The target is the very short patch repair endonuclease from Streptomyces.

Target sequence: MSRIRGRDTAPEVKVRRELHRRGLRYRVNFKPVPTLKRTVDIAFTRQRVAVLIDGCFWHGCPEHFRPAKGERREFWAAKVAENQRRDQDSTRAFTSAGWIVLRFWEHADPVEVADQIEDEVIRRSVSRRSPSERPCR

Starting binder sequence: GEEELEEIIKIYREAMRRRNEMIRELRERYGEKLGDEIDEFNKVLGRIMIKVLLELTIEELKEFLDVIDEIREEALKVFEENR

Predicted structure:
């Protein structure tokens, strides 16, 4: 069977593929707070780990964002600031609901991103095995 | 306690590091022809390791690090034979 490619190279798809290769199970486009109309790109619901992959331009990446020049400069700066405020508001809502929120830039290496996600998922999983004094039964 | 939890996390991190390094090595050597097989191996191994590592005692987890090294040696032999 020939491999399909193209549209499946989006940054969040690359991260999801890497997580899948590792045997991790997750949900996509999940709403961590049911009463809030906000989704996250990847969610581990048992561990309450939420992941967002942010576009460099729209979220103001310090490494790749270049302010527009000329007469449209203030317009685009306002759009980026609005997105950054939304990011902060959403993160606060998610963490208040008991979620760990991980945010990554779309330019980040998907292997390194998956490493960090996996580490947090493992950490949360280990913490959940222990209300007892011993981790193993 | 808190110290015991941190030790477990340290061992998990080392186990995951060794697995990920093994998979990177396999991809570097055999990925052009056997990439799909490496991906399937990693997926199965990852599912087993997560389940086993979350259930083992600290002592068993330390022993499991040696098992990962043995798995690497066998995987290198198997993939080389199918090069």
């Amino acid at each position: 069977m020939s491999r399909i490619r193209g549209r499946d190279t989006a940054p969040e798809v690359k991260v999801r593929r890497e997580l899948h290769r590792r045997g991790l199970r997750y949900r996509v486009n999940f709403k961590p707070v049911p009463t809030l109309k906000r989704t996250v790109d990847i969610a581990f619901t048992r561990q309450r780990v939420a992941v967002l992959i942010d576009g460099c331009f729209w979220h103001g990446c310090p490494e790749h964002f270049r302010p527009a020049k000329g007469e449209r400069r203030e317009f685009w700066a306002a759009k980026v600031a609005e997105n950054q405020r939304r990011d902060q508001d959403s993160t606060r809502a998610f963490t208040s609901a008991g979620w760990i929120v991980l945010r990554f830039w779309e330019h980040a290496d998907p292997v390194e991103v998956a490493d960090q996600i996996e580490d947090e998922v493992i950490r949360r999983s280990v913490s959940r095995r222990s209300p007892s004094e011993r981790p193993c039964r | 306690g808190e110290e015991e939890l941190e030790e477990i996390i340290k061992i998990y991190r080392e186990a995951m590091r060794r697995r990920n390094e093994m998979i990177r090595e396999l991809r570097e050597r055999y990925g052009e022809k056997l990439g799909d097989e490496i991906d399937e191996f990693n997926k199965v191994l990852g599912r087993i390791m997560i389940k086993v590592l979350l259930e083992l005692t600290i002592e068993e987890l330390k022993e499991f690090l040696d098992v990962i090294d043995e798995i690497r040696e066998e995987a290198l032999k198997v993939f080389e034979e199918n090069r």

All structures and binding effects described here are computed, not measured.

The first trial mutates T to F at position 57, in a binder loop. The starting design has no reliable placement on the target, so T57 has no assignable contacts. The variant underperforms in silico. It cannot be placed reliably either, leaving the loss unexplained. The starting design remains the template, the best design so far, on which each new mutation is made.

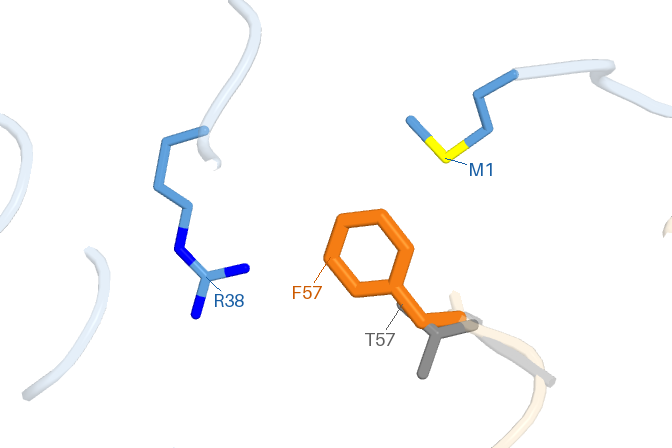
T to F at position 57, with the old binder laid onto the new pose, the old side chain gray, the new one orange, and target M1 and R38 blue. The close-ups each come from a single predicted structure, whose polar contacts are dashed; the text goes by what most predictions agree on, which may be fewer bonds.

Trial 2 changes R to L at position 47, in the binder's first helix, where the arginine's partners are likewise unknown. The result is a predicted loss. Exchanging a positive charge for a hydrophobic side chain leaves the binding mode unsettled.

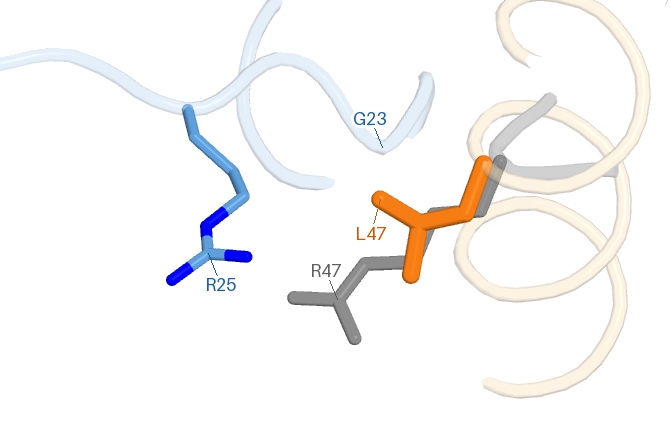
R to L at position 47, with target G23 and R25.

Trial 3 mutates N to L at position 42, replacing a polar amide in the same helix, again without defined contacts. This is expected to hurt. No dependable model of the complex emerges to show why.

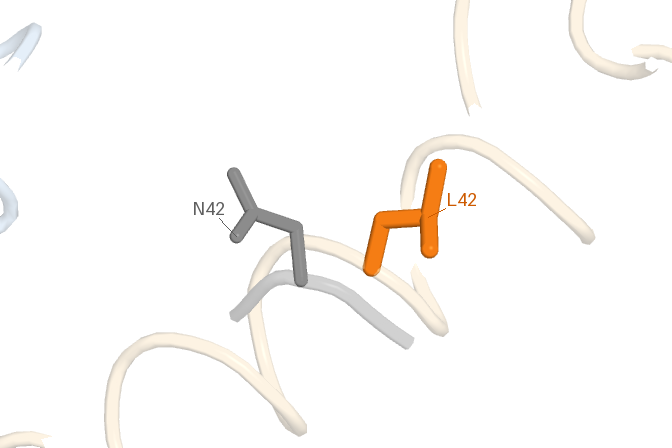
N to L at position 42, with the old binder laid onto the new pose and no target residue near enough to draw.

Trial 4 changes R to K at position 27, another helical site with no established partner. The prediction is essentially unchanged. Lysine preserves the positive charge, and the binder's placement stays uncertain, so the template keeps arginine.

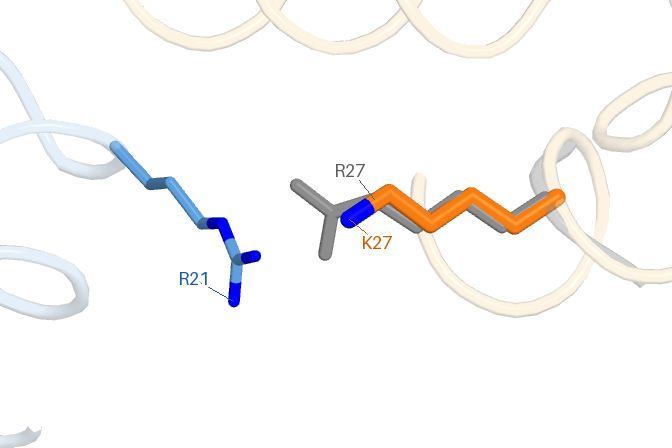
R to K at position 27, with target R21 and the old binder overlaid on the new pose.

Trial 5 mutates R to S at position 47, trading the arginine, whose contacts are still undefined, for a small polar residue. The variant underperforms in silico. It too lacks a trustworthy pose, but the losses with both leucine and serine suggest that arginine's length or charge matters.

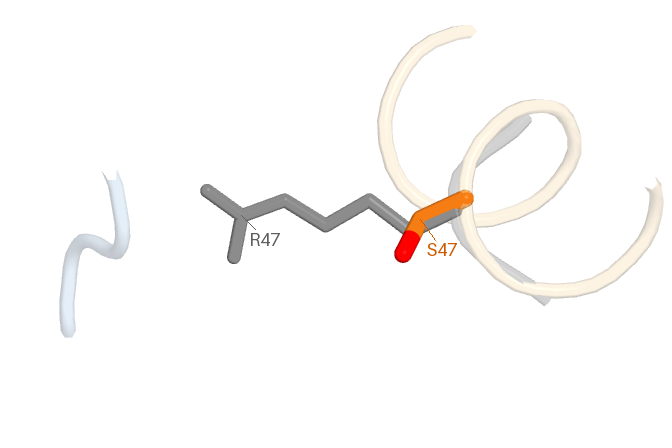
R to S at position 47, with the old binder overlaid on the new pose and no target residue within drawing range.

Trial 6 changes I to M at position 9, early in the first helix, where the isoleucine has no assignable partner. The variant outperforms the template in silico and replaces it. The binder now has a well-defined pose, with its M9 lying against target D119, I122 and R123. Methionine is unbranched and flexible, which may let it fit against I122 and the carbon portions of the charged residues on this target helix.

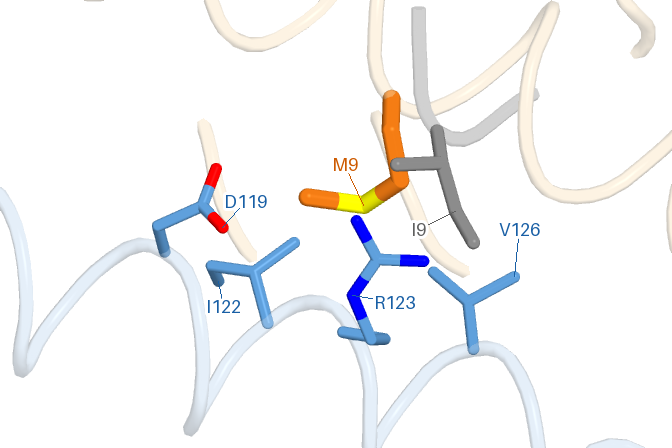
I to M at position 9, with target D119, I122, R123 and V126.

Trial 7 mutates R to A at position 19. In the new template, this first-helix arginine forms a salt bridge with target E118 while sitting near the like charge of target R22. A large predicted loss follows, and the binder no longer has a reliable pose. Alanine can neither reach nor pair with the glutamate, suggesting that the bridge helps anchor the binder.

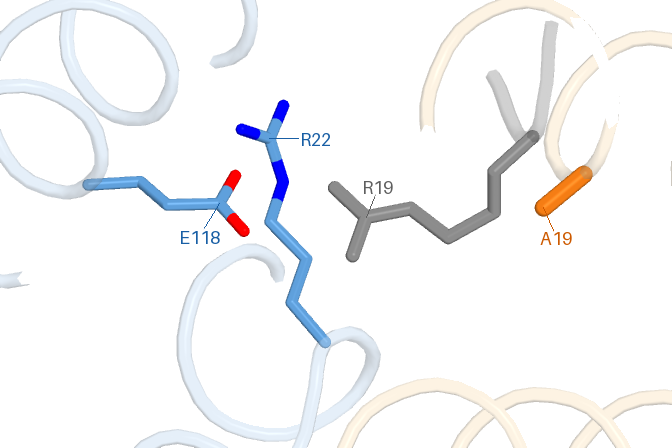
R to A at position 19, with target R22 and E118.

Trial 8 changes R to T at position 47. Binder R47 can now be seen resting on target G23, in a loop, close to the positive target R25. The mutation is expected to hurt. The pose becomes uncertain, perhaps because threonine is too short to cover the surface that glycine leaves exposed.

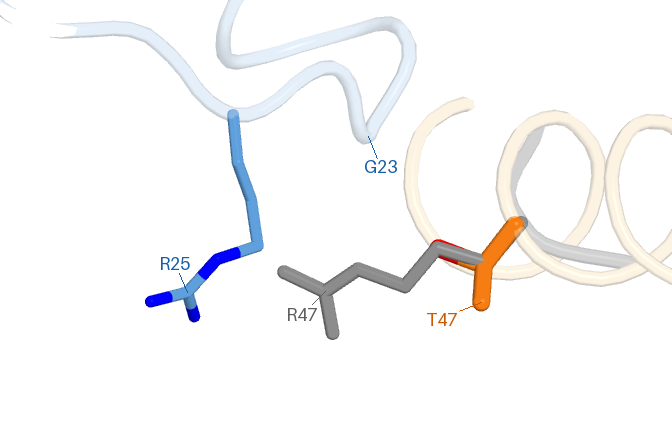
R to T at position 47, with target G23 and R25.

Trial 9 mutates N to D at position 42. The asparagine lies against target R21 and hydrogen-bonds to its backbone. The variant performs about equally in silico and is not kept. Binder D42 still touches target R21, now with a salt bridge in place of the backbone bond. Binder R19 and N20 also turn to hydrogen-bond with that residue, giving up their respective links to target E118 and D115. The gains and losses plausibly cancel.

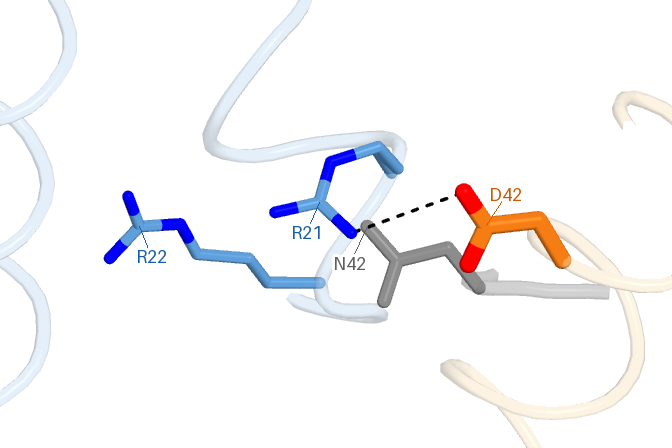
N to D at position 42, with target R21 and R22.

Trial 10 changes R to D at position 47, reversing the charge of the side chain that touches target G23 near target R25. The predicted loss is large, and no reliable pose remains. Although aspartate might seem a natural partner for R25, hydrophobic, polar and acidic replacements have all fared worse than arginine. All are shorter, so reach may matter more here than relieving repulsion.

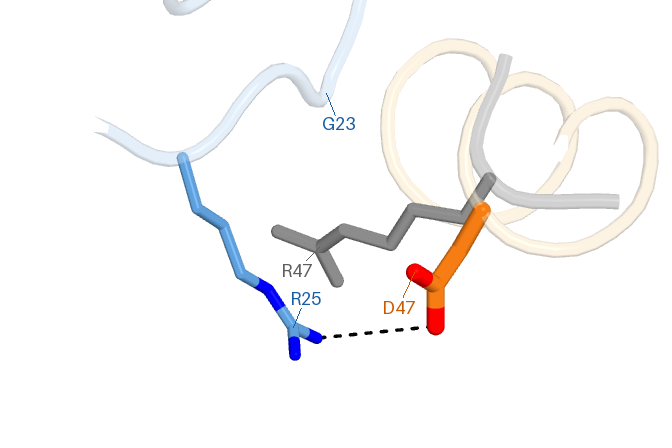
R to D at position 47, with target G23 and R25.

Trial 11 mutates N to H at position 42, putting a polar ring in place of the amide that bonds to the backbone of target R21. This brings a large predicted gain, and H42 joins M9 in the template. The histidine nestles against both target R21 and R22, although binder K43 loses packing against target R21 and G23, and binder I50 leaves target I122. A flat, polar ring probably suits these arginines in a way that leucine and aspartate do not.

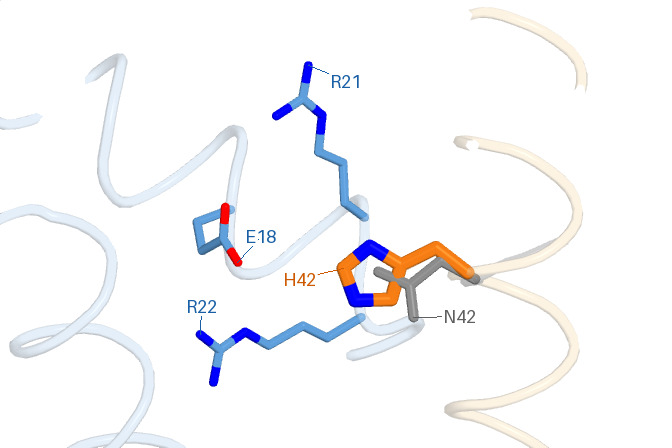
N to H at position 42, with target E18, R21 and R22.

Trial 12 changes L to F at position 53, near the end of the first helix. The leucine touches target I122 and V126, and its backbone hydrogen-bonds to target R129. The mutation is expected to help and is carried forward. F53 keeps the backbone bond but not the packing. Elsewhere, binder L5 gains contact with target S127, binder I50 returns to target I122, and binder L54 shifts from target R129 to V126. The benefit therefore seems indirect, arising from how the helix settles.

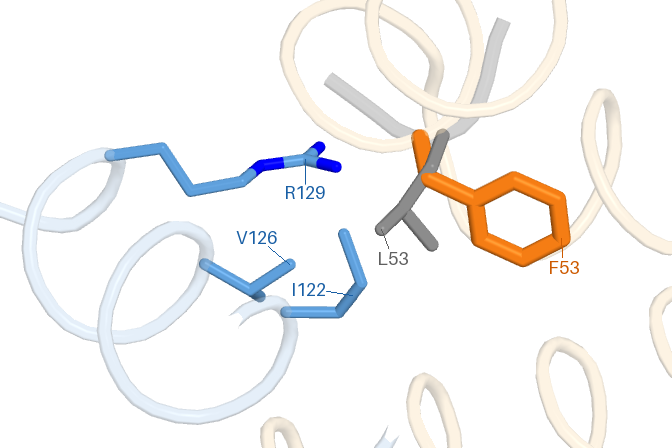
L to F at position 53, with target I122, V126 and R129.

Trial 13 mutates R to D at position 27, where the binder's arginine leans on target R21 despite their shared charge. There is no appreciable predicted change, and the template stands. Binder D27 forms salt bridges with target R3 and R21, binder D39 gains packing against R21, and the backbone of binder L54 bonds to target R129. The cost of stripping water from the charges may offset the new pairings.

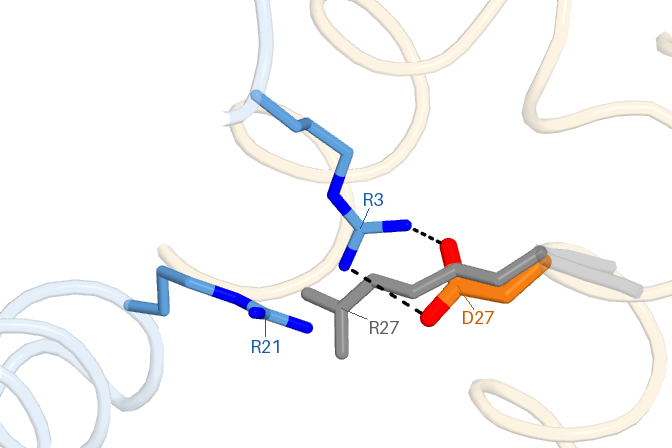
R to D at position 27, with target R3 and R21.

Trial 14 changes N to S at position 20, shortening a helical residue that hydrogen-bonds to target D115. The variant is about level with the template in silico and is set aside. Serine makes no lasting target contact, while the backbone of binder L54 again bonds to target R129. The link to D115 appears dispensable, or its loss is compensated.

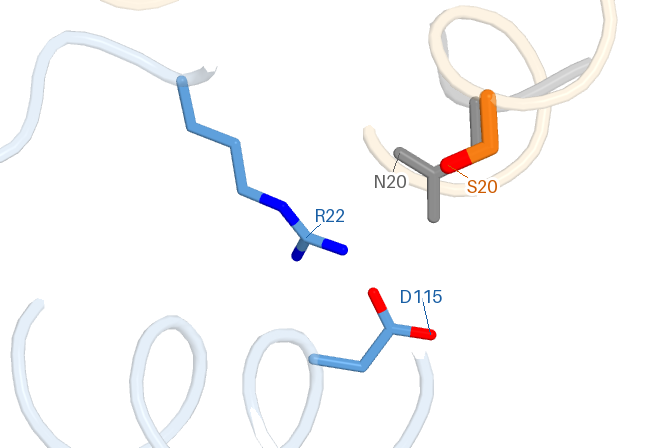
N to S at position 20, with target R22 and D115.

Trial 15 mutates I to Y at position 8, where the binder's first helix meets target V126. The variant underperforms in silico. Tyrosine still touches V126, and the backbone bond from binder L54 to target R129 appears, so the contacts do not explain the loss. A large ring with a hydroxyl may simply fit this small hydrophobic patch less well.

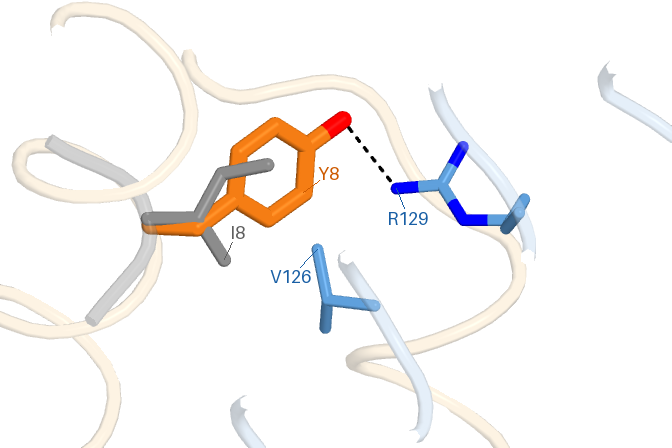
I to Y at position 8, with target V126 and R129.

Trial 16 changes R to K at position 19. The arginine lies along target R22 and forms its salt bridge with target E118. The outcome is a predicted loss. Lysine only grazes those residues, and binder M16 loses contact with target D115, although binder R47 gains a hydrogen bond to the backbone of target G23. Taken with the alanine result, this suggests that the site needs arginine's reach and flat guanidinium group, beyond positive charge alone.

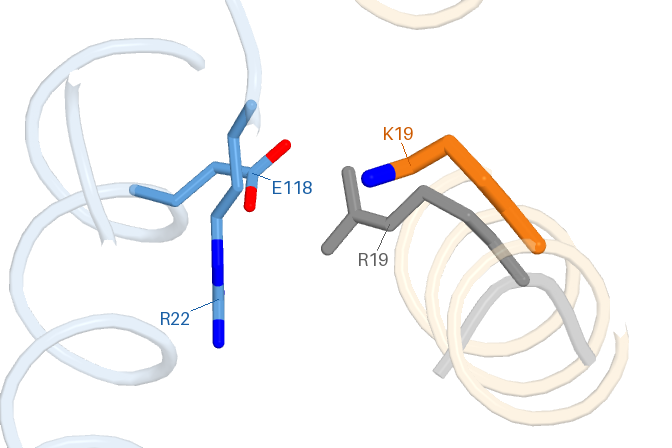
R to K at position 19, with target R22 and E118.

Trial 17 mutates K to R at position 43. This helical lysine touches and hydrogen-bonds to target H20, and its backbone bonds to that of target R21. The predicted effect is neutral, so lysine stays. Arginine keeps the backbone bond and rests against both target residues but loses the hydrogen bond to H20, apparently an even trade.

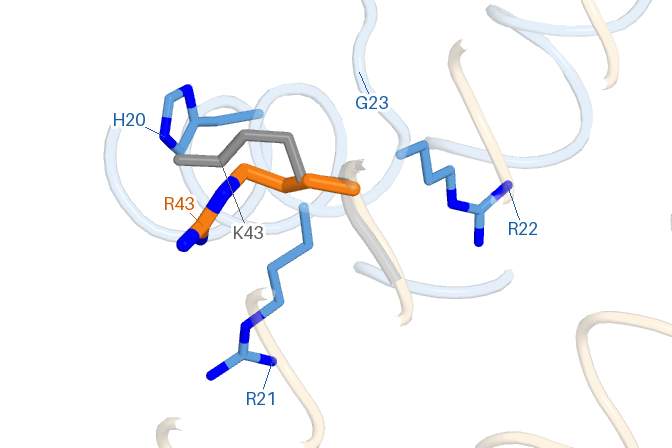
K to R at position 43, with target H20, R21, R22 and G23.

The best design overall is the template from trial 12, combining I to M at position 9, N to H at position 42 and L to F at position 53. It far outperforms the starting design in silico and has a confidently predicted interface.

Final binder sequence: GEEELEEIMKIYREAMRRRNEMIRELRERYGEKLGDEIDEFHKVLGRIMIKVFLELTIEELKEFLDVIDEIREEALKVFEENR

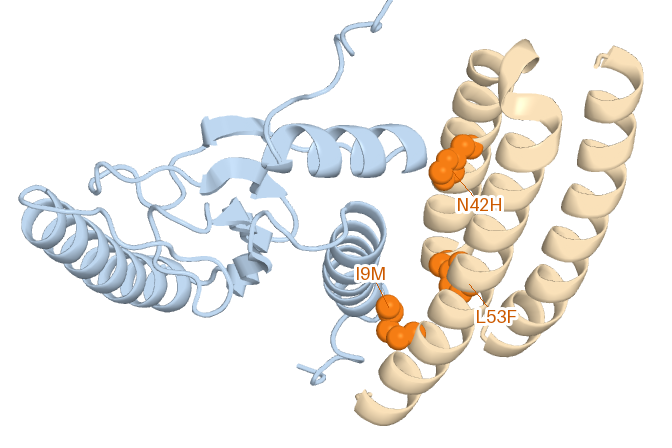
The whole final complex, with the target pale blue, the binder pale orange, and side chains that differ from the start as orange spheres.

The predictions favor a binder whose long first helix spans two parts of this target. Along the target helix from D115 to R129, they favor mostly hydrophobic side chains: flexible methionine at binder position 9, isoleucine over tyrosine at 8, and phenylalanine at 53, which seems to help its neighbors pack. Binder L5, Y12, M16, I50 and L54 extend this surface, while binder E6 and R13 pair with target R123 and D119, respectively, though none of these binder positions is varied.

Around target H20 to R25, the predictions favor histidine at binder position 42 against target R21 and R22, arginine at 47 reaching target G23, and arginine at 19 lying along target R22 and bridging to target E118. Binder positions 20, 27 and 43 tolerate the polar or charged alternatives tried. The changes to avoid are shortening the arginines at 19 and 47, even to lysine at 19, and placing leucine at 42. Aspartate placed opposite the target's arginines brings no predicted gain at binder position 27 or 42, and a large predicted loss at 47.